# An antibody Fv at the surface of an ArsR family regulator

The antibody covered a patch of helices, strands and loops on an ArsR family transcriptional regulator from Roseospira, where charged side chains lay beside hydrophobic ones. All structures were predicted, and every change in binding was a model's estimate from those structures, not a measurement.

Target sequence: MIDAKDAKEVAAQEQRLLILRALMDTPAREMNDGMARTALDFRGHRLGIDRVRILLSWLRDARCVEIEDLGQYWVARLTPLGAEVVRAQTVLPGVAHPQDVR

Starting Fv: VH: QVQLKESGPGLVAPSQSLSITCTVSGFSLTSHAVHWVRQPPGKGLEWLGMMTTIDIPFYNSALKSRLSISKDNSKSQVFLKMNSLQTDDTAMYYCASETEKIPHVLTYWGQGTSVTVSS VL: DIVMTQSPSSLAMSVGQKVTMNCKSSQSLYSSSNKRNYLAWYQQKPGQSPKLLIYFASKRASGVPDRFIGSGSGTDFTLTISSVEAEDLADYFCQQSYKVQSTFGGGTKVEIK

Co-folded model of the target and the binder:
């Protein structure tokens, strides 16, 4: 049985992976924070933009994305490490394993 | 004023472990990533690893089995541990930090600490 | 691993001359999604720590004189000192940060004759 703290972290790890997958599915490997929010919402994760930006900041700090802050919106861009994580070529603590998330 | 300062043992016997502390000021370890780089006497620079702002370390793959990087955010300290030292681990050891705006660029460097591995 | 090769290994120049040194990577350092080259140059004067000169191939770090010019893209990069000064006596290193595991070139030693 996962306590509330662990369940929240498990959900965050899934949400981080889902953002990386969404980026991988774009031709330019980029999306704005609103598009990331929509991708998460499509997968049943209804989050405010501030929560999406926390996930994106974590991914930047983990070297999986780069972020361009344009004021009204952010643009996230996939890094080589982020692509490796999505492809299960690298295991990164804090991101769900691709085999564990549909 | 950003400052990094390394503190290490100076002389270490072969097969022993090295521990070096990087003490930082002028920034938070939750906002700036810190890297470890070494330089053997008269030679070039070798990246050893880094500690992210979110407590995830990365390591030089050739040295990974011997390296451990950790930090204490409240003390503003980053720690490098290296096991099974040999004479070719003799080097100047540096810590260096990124800034938030320029990722993976080593903008601020410590003075370095000399480590000699000798019987 | 991305291998960084610098040339020449050393050179000697008189004050006022143009210095050119090269850095070649074993794979491209250009990210089309991020639209930048992950290449930096560092200067290390005798007895000192390295100092950042150039980042993203061509951008000068704060306080770096205009005579230091970074150029190139992809796999081939150049650091130029347009008119060398006595204080430019140093080793110069390129660094790739395209991957998290960063690697440095072997360095170019610049001497003033």
């Amino acid at each position: 049985m996962i306590d509330a703290k662990d369940a929240k972290e498990v959900a965050a790890q899934e949400q981080r992976l889902l953002i990386l997958r969404a980026l991988m599915d774009t031709p330019a490997r980029e999306m704005n924070d609103g598009m990331a929010r929509t991708a998460l919402d499509f997968r049943g994760h209804r989050l405010g933009i501030d929560r999406v930006r926390i996930l994106l900041s974590w991914l930047r700090d983990a070297r999986c994305v780069e972020i361009e802050d344009l004021g009204q919106y952010w643009v996230a861009r996939l890094t080589p490490l982020g692509a490796e994580v999505v492809r299960a070529q690298t295991v990164l603590p804090g991101v769900a394993h691709p085999q564990d998330v549909r | 004023q950003v400052q990094l300062k390394e503190s290490g043992p100076g002389l270490v016997a072969p097969s022993q472990s090295l521990s070096i502390t990087c003490t930082v000021s002028g920034f938070s370890l939750t906002s700036h990533a810190v890297h470890w780089v070494r330089q053997p006497p008269g030679k070039g620079l070798e990246w050893l690893g880094m500690m992210t702002t979110i407590d995830i370390p990365f390591y030089n793959s050739a040295l990974k089995s011997r390296l451990s990087i950790s930090k204490d955010n409240s003390k503003s300290q980053v720690f490098l541990k290296m096991n099974s030292l040999q004479t070719d681990d003799t080097a100047m050891y540096y810590c260096a930090s990124e800034t938030e705006k320029i990722p993976h660029v080593l903008t601020y460097w410590g003075q370095g600490t000399s480590v000699t591995v000798s019987s | 691993d991305i291998v960084m090769t610098q040339s020449p290994s050393s050179l000697a120049m008189s004050v006022g001359q143009k210095v050119t040194m090269n850095c070649k990577s074993s794979q491209s350092l250009y990210s089309s999604s991020n639209k930048r080259n992950y290449l930096a140059w560092y200067q290390q004067k005798p007895g000192q720590s390295p100092k950042l000169l150039i980042y993203f191939a061509s951008k000068r770090a704060s306080g770096v004189p205009d005579r230091f010019i970074g150029s190139g893209s992809g796999t081939d990069f150049t650091l130029t000192i347009s008119s060398v000064e006595a204080e430019d006596l140093a080793d110069y290193f390129c660094q790739q940060s395209y991957k998290v595991q960063s690697t440095f070139g072997g360095g170019t030693k610049v001497e003033i004759k």

Antibody residues carry HC (heavy chain) or LC (light chain) and are numbered sequentially along each chain; unprefixed residues belong to the target. Each step made two substitutions in the parent, the best design up to then.

Initially, CDR-H2 lay against Trp58, Leu81 and Leu92, CDR-H3 met Arg63, CDR-L1 faced Glu66 and Arg77, and CDR-L3 reached Pro80.

## Around Arg63 and Arg77

Step 1 combined HC Thr52Ser with HC Glu98Asp, and predicted binding was much weaker. HC Thr52 had grazed Asp61 and Arg63, while HC Glu98 formed a salt bridge with Arg63. The variant could not be placed reliably, but a shorter acid may have fallen short of the arginine.

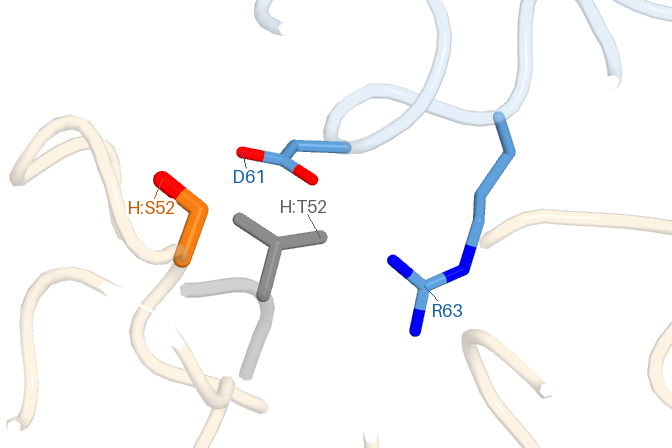
HC Thr52Ser near Asp61 and Arg63, with the old side chain gray, the new one orange and target residues blue. Each close-up shows one of several predicted models, with close polar atoms joined by dashes; a bond that most other predictions lack is treated as absent in the text.

With LC Ser33Asn and LC Tyr98Trp, step 2 left predicted affinity essentially unchanged. The asparagine kept the backbone hydrogen bond to Arg77 and added packing there, while tryptophan rested on Pro80 as tyrosine had.

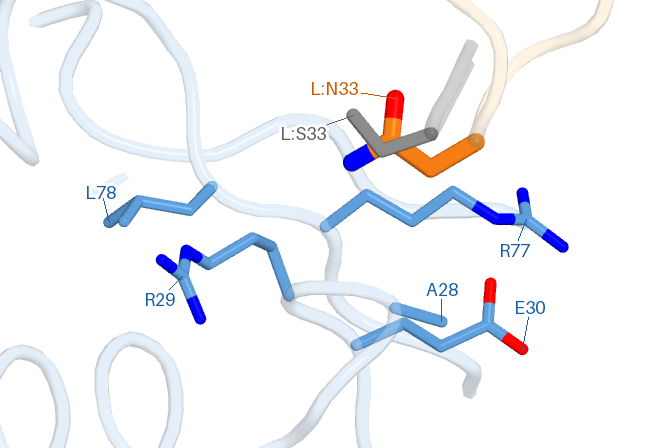
LC Ser33Asn beside Arg29, Arg77 and Leu78.

Step 3, HC His104Gln with LC Ser33Ile, gave a far poorer predicted binder. Glutamine only brushed Arg63, where histidine had packed. Isoleucine lay against Arg29 and Arg77 without the former hydrogen bond, and LC Tyr38 stopped packing on Glu66. Either substitution could have been responsible.

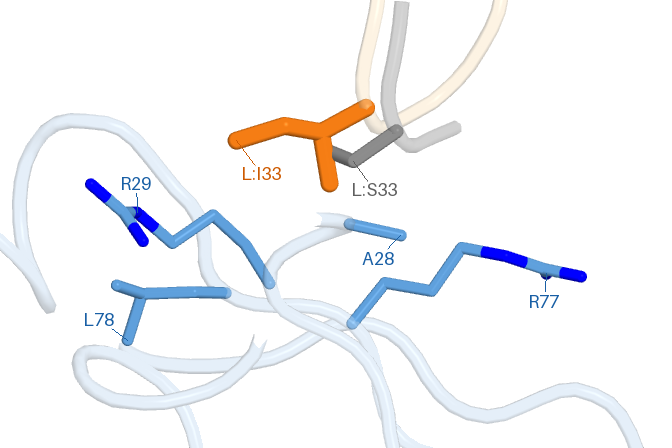
LC Ser33Ile beside Arg29 and Arg77.

In step 4, HC Pro103Ser and LC Tyr98Trp decreased predicted affinity. The proline had made no steady contact, and serine scarcely reached Arg63. Tryptophan again covered Pro80 and had been tolerated in step 2, so losing proline's rigidity was a possible cause.

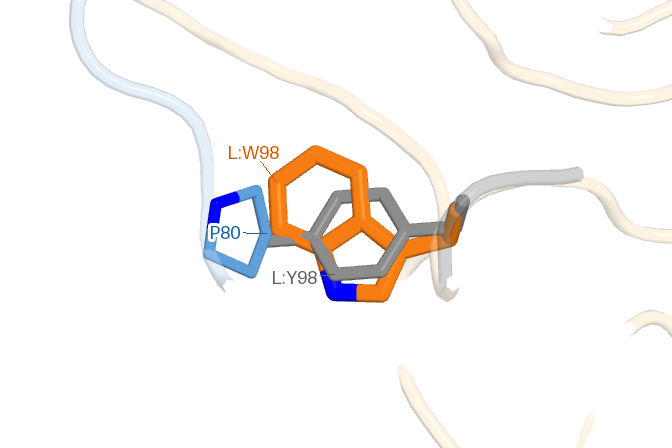
LC Tyr98Trp at Pro80.

Step 5 introduced HC Ile54Thr and LC Val100Ala and was predicted to bind much worse. The isoleucine had packed against Trp58, Asp61 and Ala62, the valine against Arg63 and Leu81. No trustworthy complex emerged, perhaps because both substitutions removed hydrophobic surface.

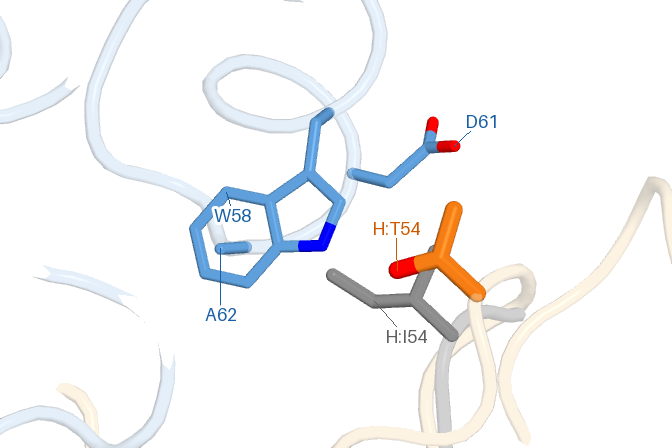
HC Ile54Thr near Trp58, Asp61 and Ala62.

## Arg60, Arg63 and Pro80

Step 6 brought in HC His32Arg and HC Pro103Arg, and predicted affinity increased. HC position 32 made no steady contact before or after. HC Arg103 packed on Arg60, which the proline had not reached, and this may have outweighed their like charges. LC Lys35 no longer sat near the similarly charged Arg77, although LC Arg36 lost its salt bridge to Glu66. This variant became the parent.

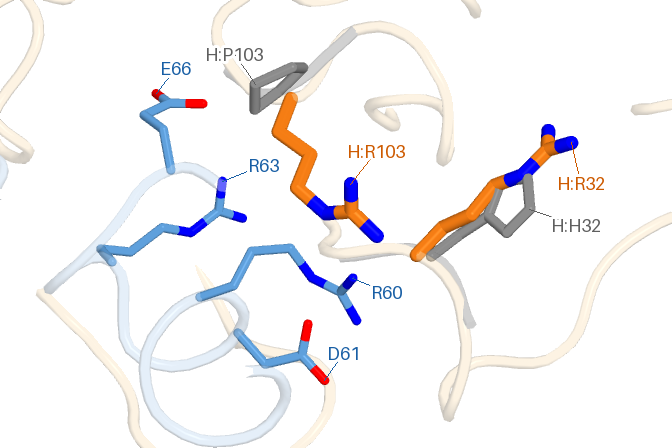
HC Pro103Arg and HC His32Arg, with Arg60, Asp61, Arg63 and Glu66.

HC His104Gly and LC Ser31Asp, in step 7, made little difference to predicted binding. Glycine gave up the hydrogen bond and packing that histidine now made with Glu66. The aspartate skimmed Leu78, Thr79 and Pro80, where serine had no steady contact, and HC Arg103 gained packing on Arg63, possibly in compensation.

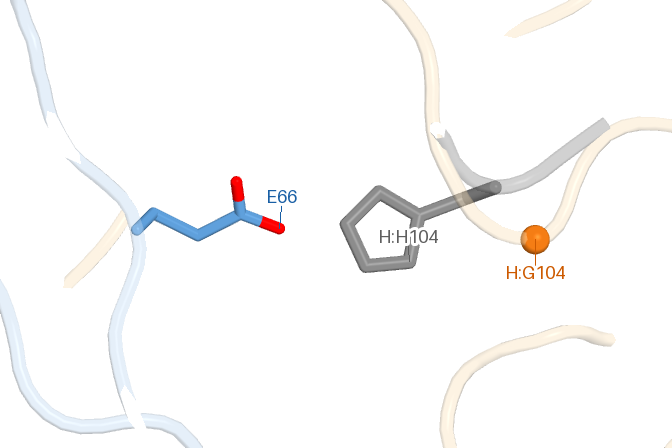
HC His104Gly near Glu66.

The step 8 variant, HC Thr52Tyr with HC Arg103Gln, was a much poorer predicted binder and had no dependable placement. A bulky ring may have crowded Asp61 and Arg63, or glutamine may have forfeited the packing on Arg60.

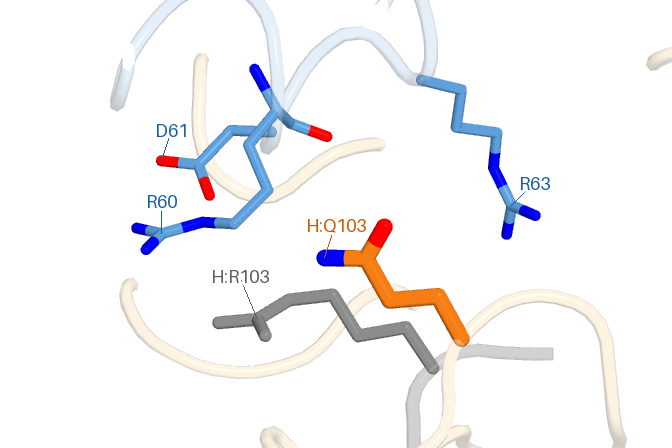
HC Arg103Gln near Arg60, Asp61 and Arg63.

Step 9 paired HC Ala33Asp with LC Ser31Asp, and predicted binding was stronger. Where alanine had hardly touched Arg63, HC Asp33 formed a salt bridge, plausibly helping to balance the arginine's charge. LC Asp31 settled against Pro80, and HC Arg103 hydrogen-bonded to the Arg60 backbone, though hydrogen bonds to Asp61 and Glu66 were lost. Both aspartates were carried forward.

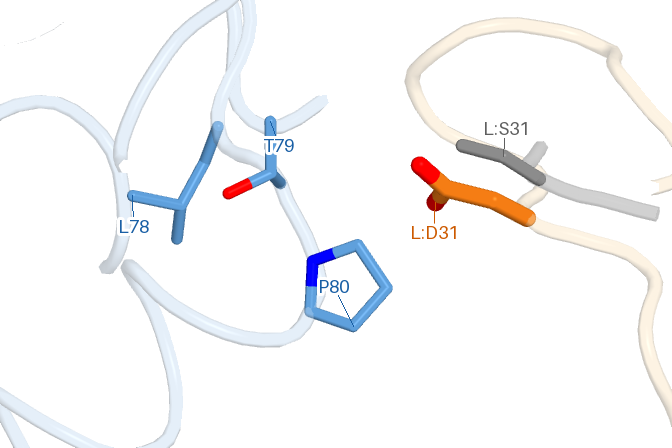
LC Ser31Asp beside Leu78, Thr79 and Pro80.

## From Leu81 to the Glu66 strand

In step 10, HC Met50Trp and LC Val100Phe sharply decreased predicted affinity. Tryptophan packed on Arg63 as methionine had, and phenylalanine extended beyond Leu81 to Glu84, Val85 and Thr90. However, HC Phe58 left Leu81 and HC His104 lost a hydrogen bond to Arg63, suggesting that the larger rings displaced useful contacts.

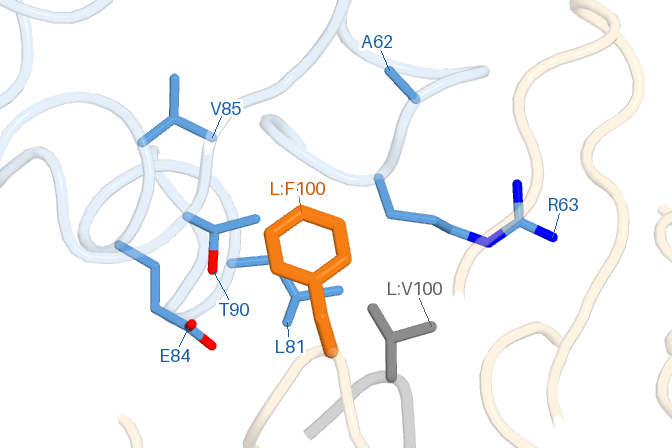
LC Val100Phe among Leu81, Glu84, Val85 and Thr90.

Step 11, HC Arg103Ile with LC Arg36Gln, was predicted to bind far worse. Isoleucine could not donate the side-chain hydrogen bond to the Arg60 backbone, and glutamine abandoned the salt bridge to Glu66 that LC Arg36 had recovered. Relieving like-charge contacts with Arg60 and Arg63 apparently did not make up for this.

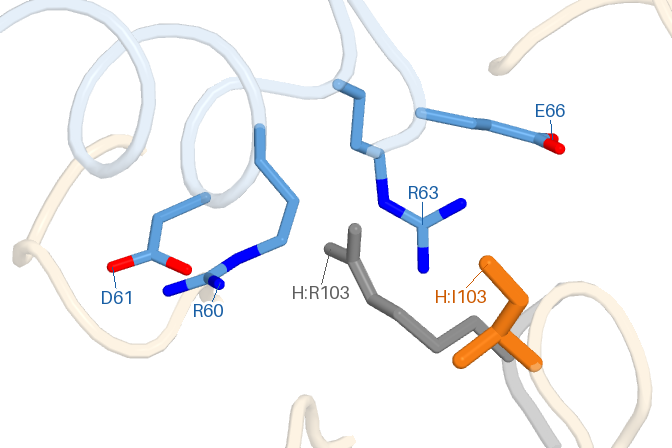
HC Arg103Ile near Arg60, Arg63 and Glu66.

Predicted binding held about level in step 12, with HC His104Glu and LC Asp31Tyr. Glutamate exchanged hydrogen bonds to Arg63 and Glu66 for a position near Glu66's like charge. Tyrosine spread from Pro80 across Thr79 and Leu78, hydrogen-bonding to the latter's backbone, so loss and gain may have cancelled.

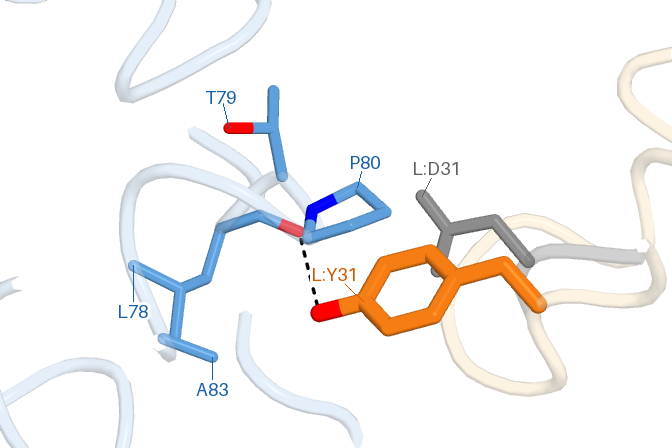
LC Asp31Tyr beside Leu78, Thr79 and Pro80.

Step 13 made HC Glu98Asp and HC Thr107Ala, giving a poorer predicted binder. HC position 107 had no steady contact in either form. The shorter acid lost its salt bridge to Arg63, and neighboring hydrogen bonds to Arg60 and Arg63 disappeared, consistent with a need for glutamate's reach.

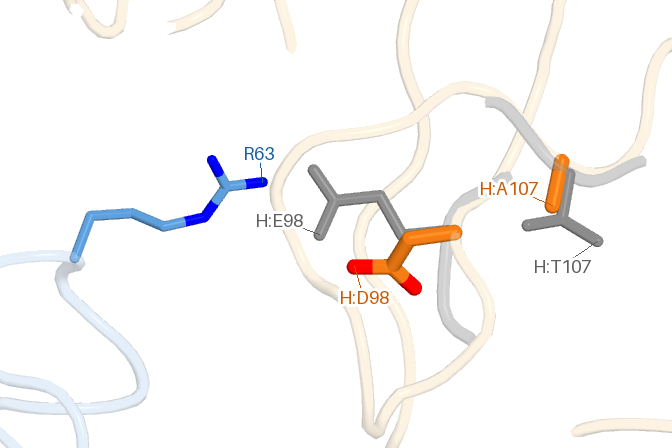
HC Glu98Asp and HC Thr107Ala, with Arg63.

With HC His104Gly and LC Asn34Leu, step 14 was predicted to bind better. Glycine shed histidine's hydrogen bonds. Leucine kept the packing on Glu66 and Arg77 and added Thr79, while LC Ser33 took over asparagine's hydrogen bond to the Leu78 backbone. LC Tyr38 also reached Pro80. Closer nonpolar packing may explain the gain, though neither substitution was tested alone. This became the parent.

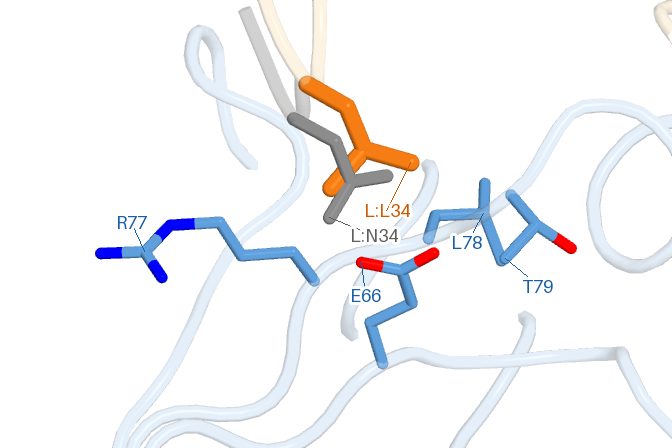
LC Asn34Leu against Glu66, Arg77, Leu78 and Thr79.

## The Trp58 helix and the flanking loops

Step 15 tried HC Ile54Arg and LC Ser33Tyr, with no appreciable change in predicted affinity. Arginine stayed on Trp58 and exchanged contact with Ala62 for a salt bridge to Asp61. Tyrosine covered Ala28 and Arg29 but lost the Leu78 hydrogen bond, and neighboring CDR-L1 packing thinned, perhaps offsetting any benefit.

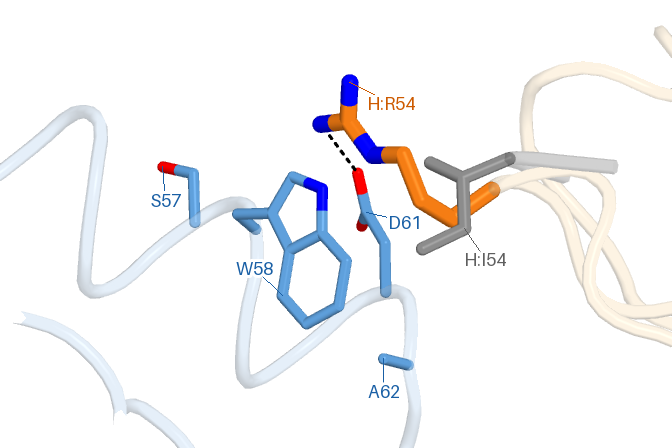
HC Ile54Arg beside Trp58, Asp61 and Ala62.

For HC Ile54Tyr with LC Ser33Gln, step 16, predicted binding was far weaker. With no reliable complex, contacts could not explain the result. One possibility was that a rigid ring fitted against the Trp58 helix less readily than isoleucine or flexible arginine.

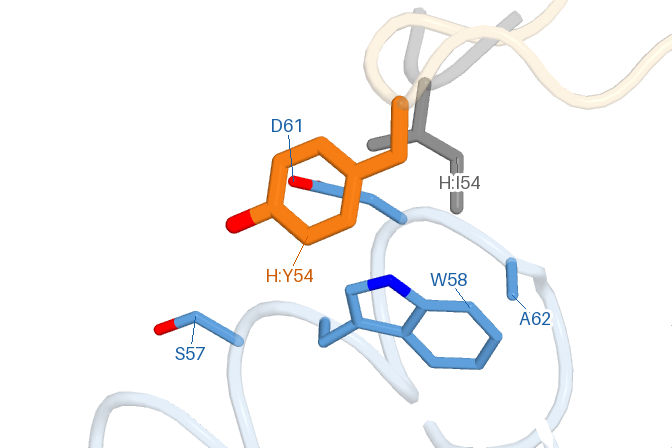
HC Ile54Tyr near Trp58, Asp61 and Ala62.

Step 17 combined HC Glu98Gln with the reversion LC Leu34Asn, and predicted affinity decreased. Uncharged glutamine lost the Arg63 salt bridge. Asparagine regained its Leu78 hydrogen bond but left Thr79, and LC Tyr38 left Pro80. A new salt bridge from HC Arg103 to Asp61 seemingly failed to compensate.

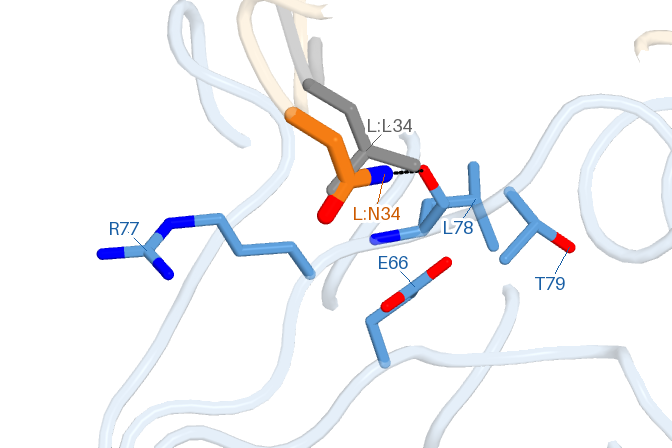
LC Leu34Asn beside Glu66, Arg77, Leu78 and Thr79.

Step 18, HC Phe58Pro with LC Tyr98Ile, produced a much poorer predicted binder. Isoleucine still touched Pro80, but proline lost phenylalanine's packing on Leu81 and Leu92, and HC Ile56 also left Leu92. Uncovering this hydrophobic patch was a likely cost.

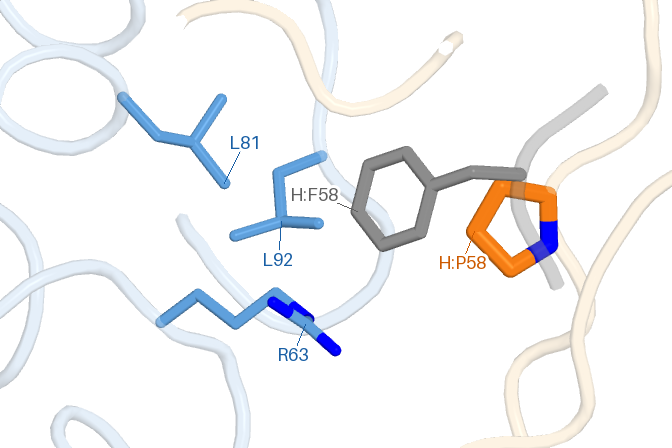
HC Phe58Pro near Arg63, Leu81 and Leu92.

## The whole interface

The best design came from step 14 and was predicted to bind far better than the starting Fv, with a confidently modelled interface. It carried HC His32Arg, HC Ala33Asp, HC Pro103Arg, HC His104Gly, LC Ser31Asp and LC Asn34Leu.

Final Fv: VH: QVQLKESGPGLVAPSQSLSITCTVSGFSLTSRDVHWVRQPPGKGLEWLGMMTTIDIPFYNSALKSRLSISKDNSKSQVFLKMNSLQTDDTAMYYCASETEKIRGVLTYWGQGTSVTVSS VL: DIVMTQSPSSLAMSVGQKVTMNCKSSQSLYDSSLKRNYLAWYQQKPGQSPKLLIYFASKRASGVPDRFIGSGSGTDFTLTISSVEAEDLADYFCQQSYKVQSTFGGGTKVEIK

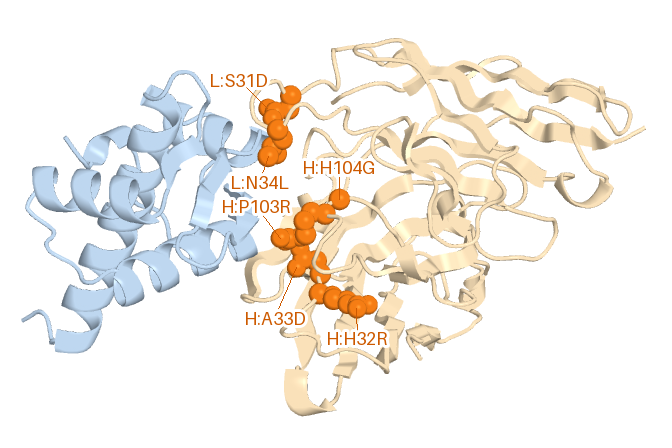
The final complex, with the target pale blue, the antibody pale orange and side chains that differ from the start as orange spheres.

Although pairing left individual contributions uncertain, the predictions favored acids around Arg63, supplied by HC Asp33 and HC Glu98, with HC Arg103 reaching the Arg60 backbone and LC Arg36 opposite Glu66. They favored hydrophobic cover from HC Ile54, HC Ile56 and HC Phe58 over Trp58, Leu81 and Leu92, moderate bulk at HC Met50 and LC Val100, and LC Leu34 across Glu66, Arg77 and Thr79. Near Pro80, LC positions 31 and 98 appeared more permissive.

The predictions disfavored pairs that shortened or neutralized HC Glu98, replaced HC Arg103, altered HC Thr52, stripped hydrophobic cover, or put large rings at HC position 50 and LC position 100.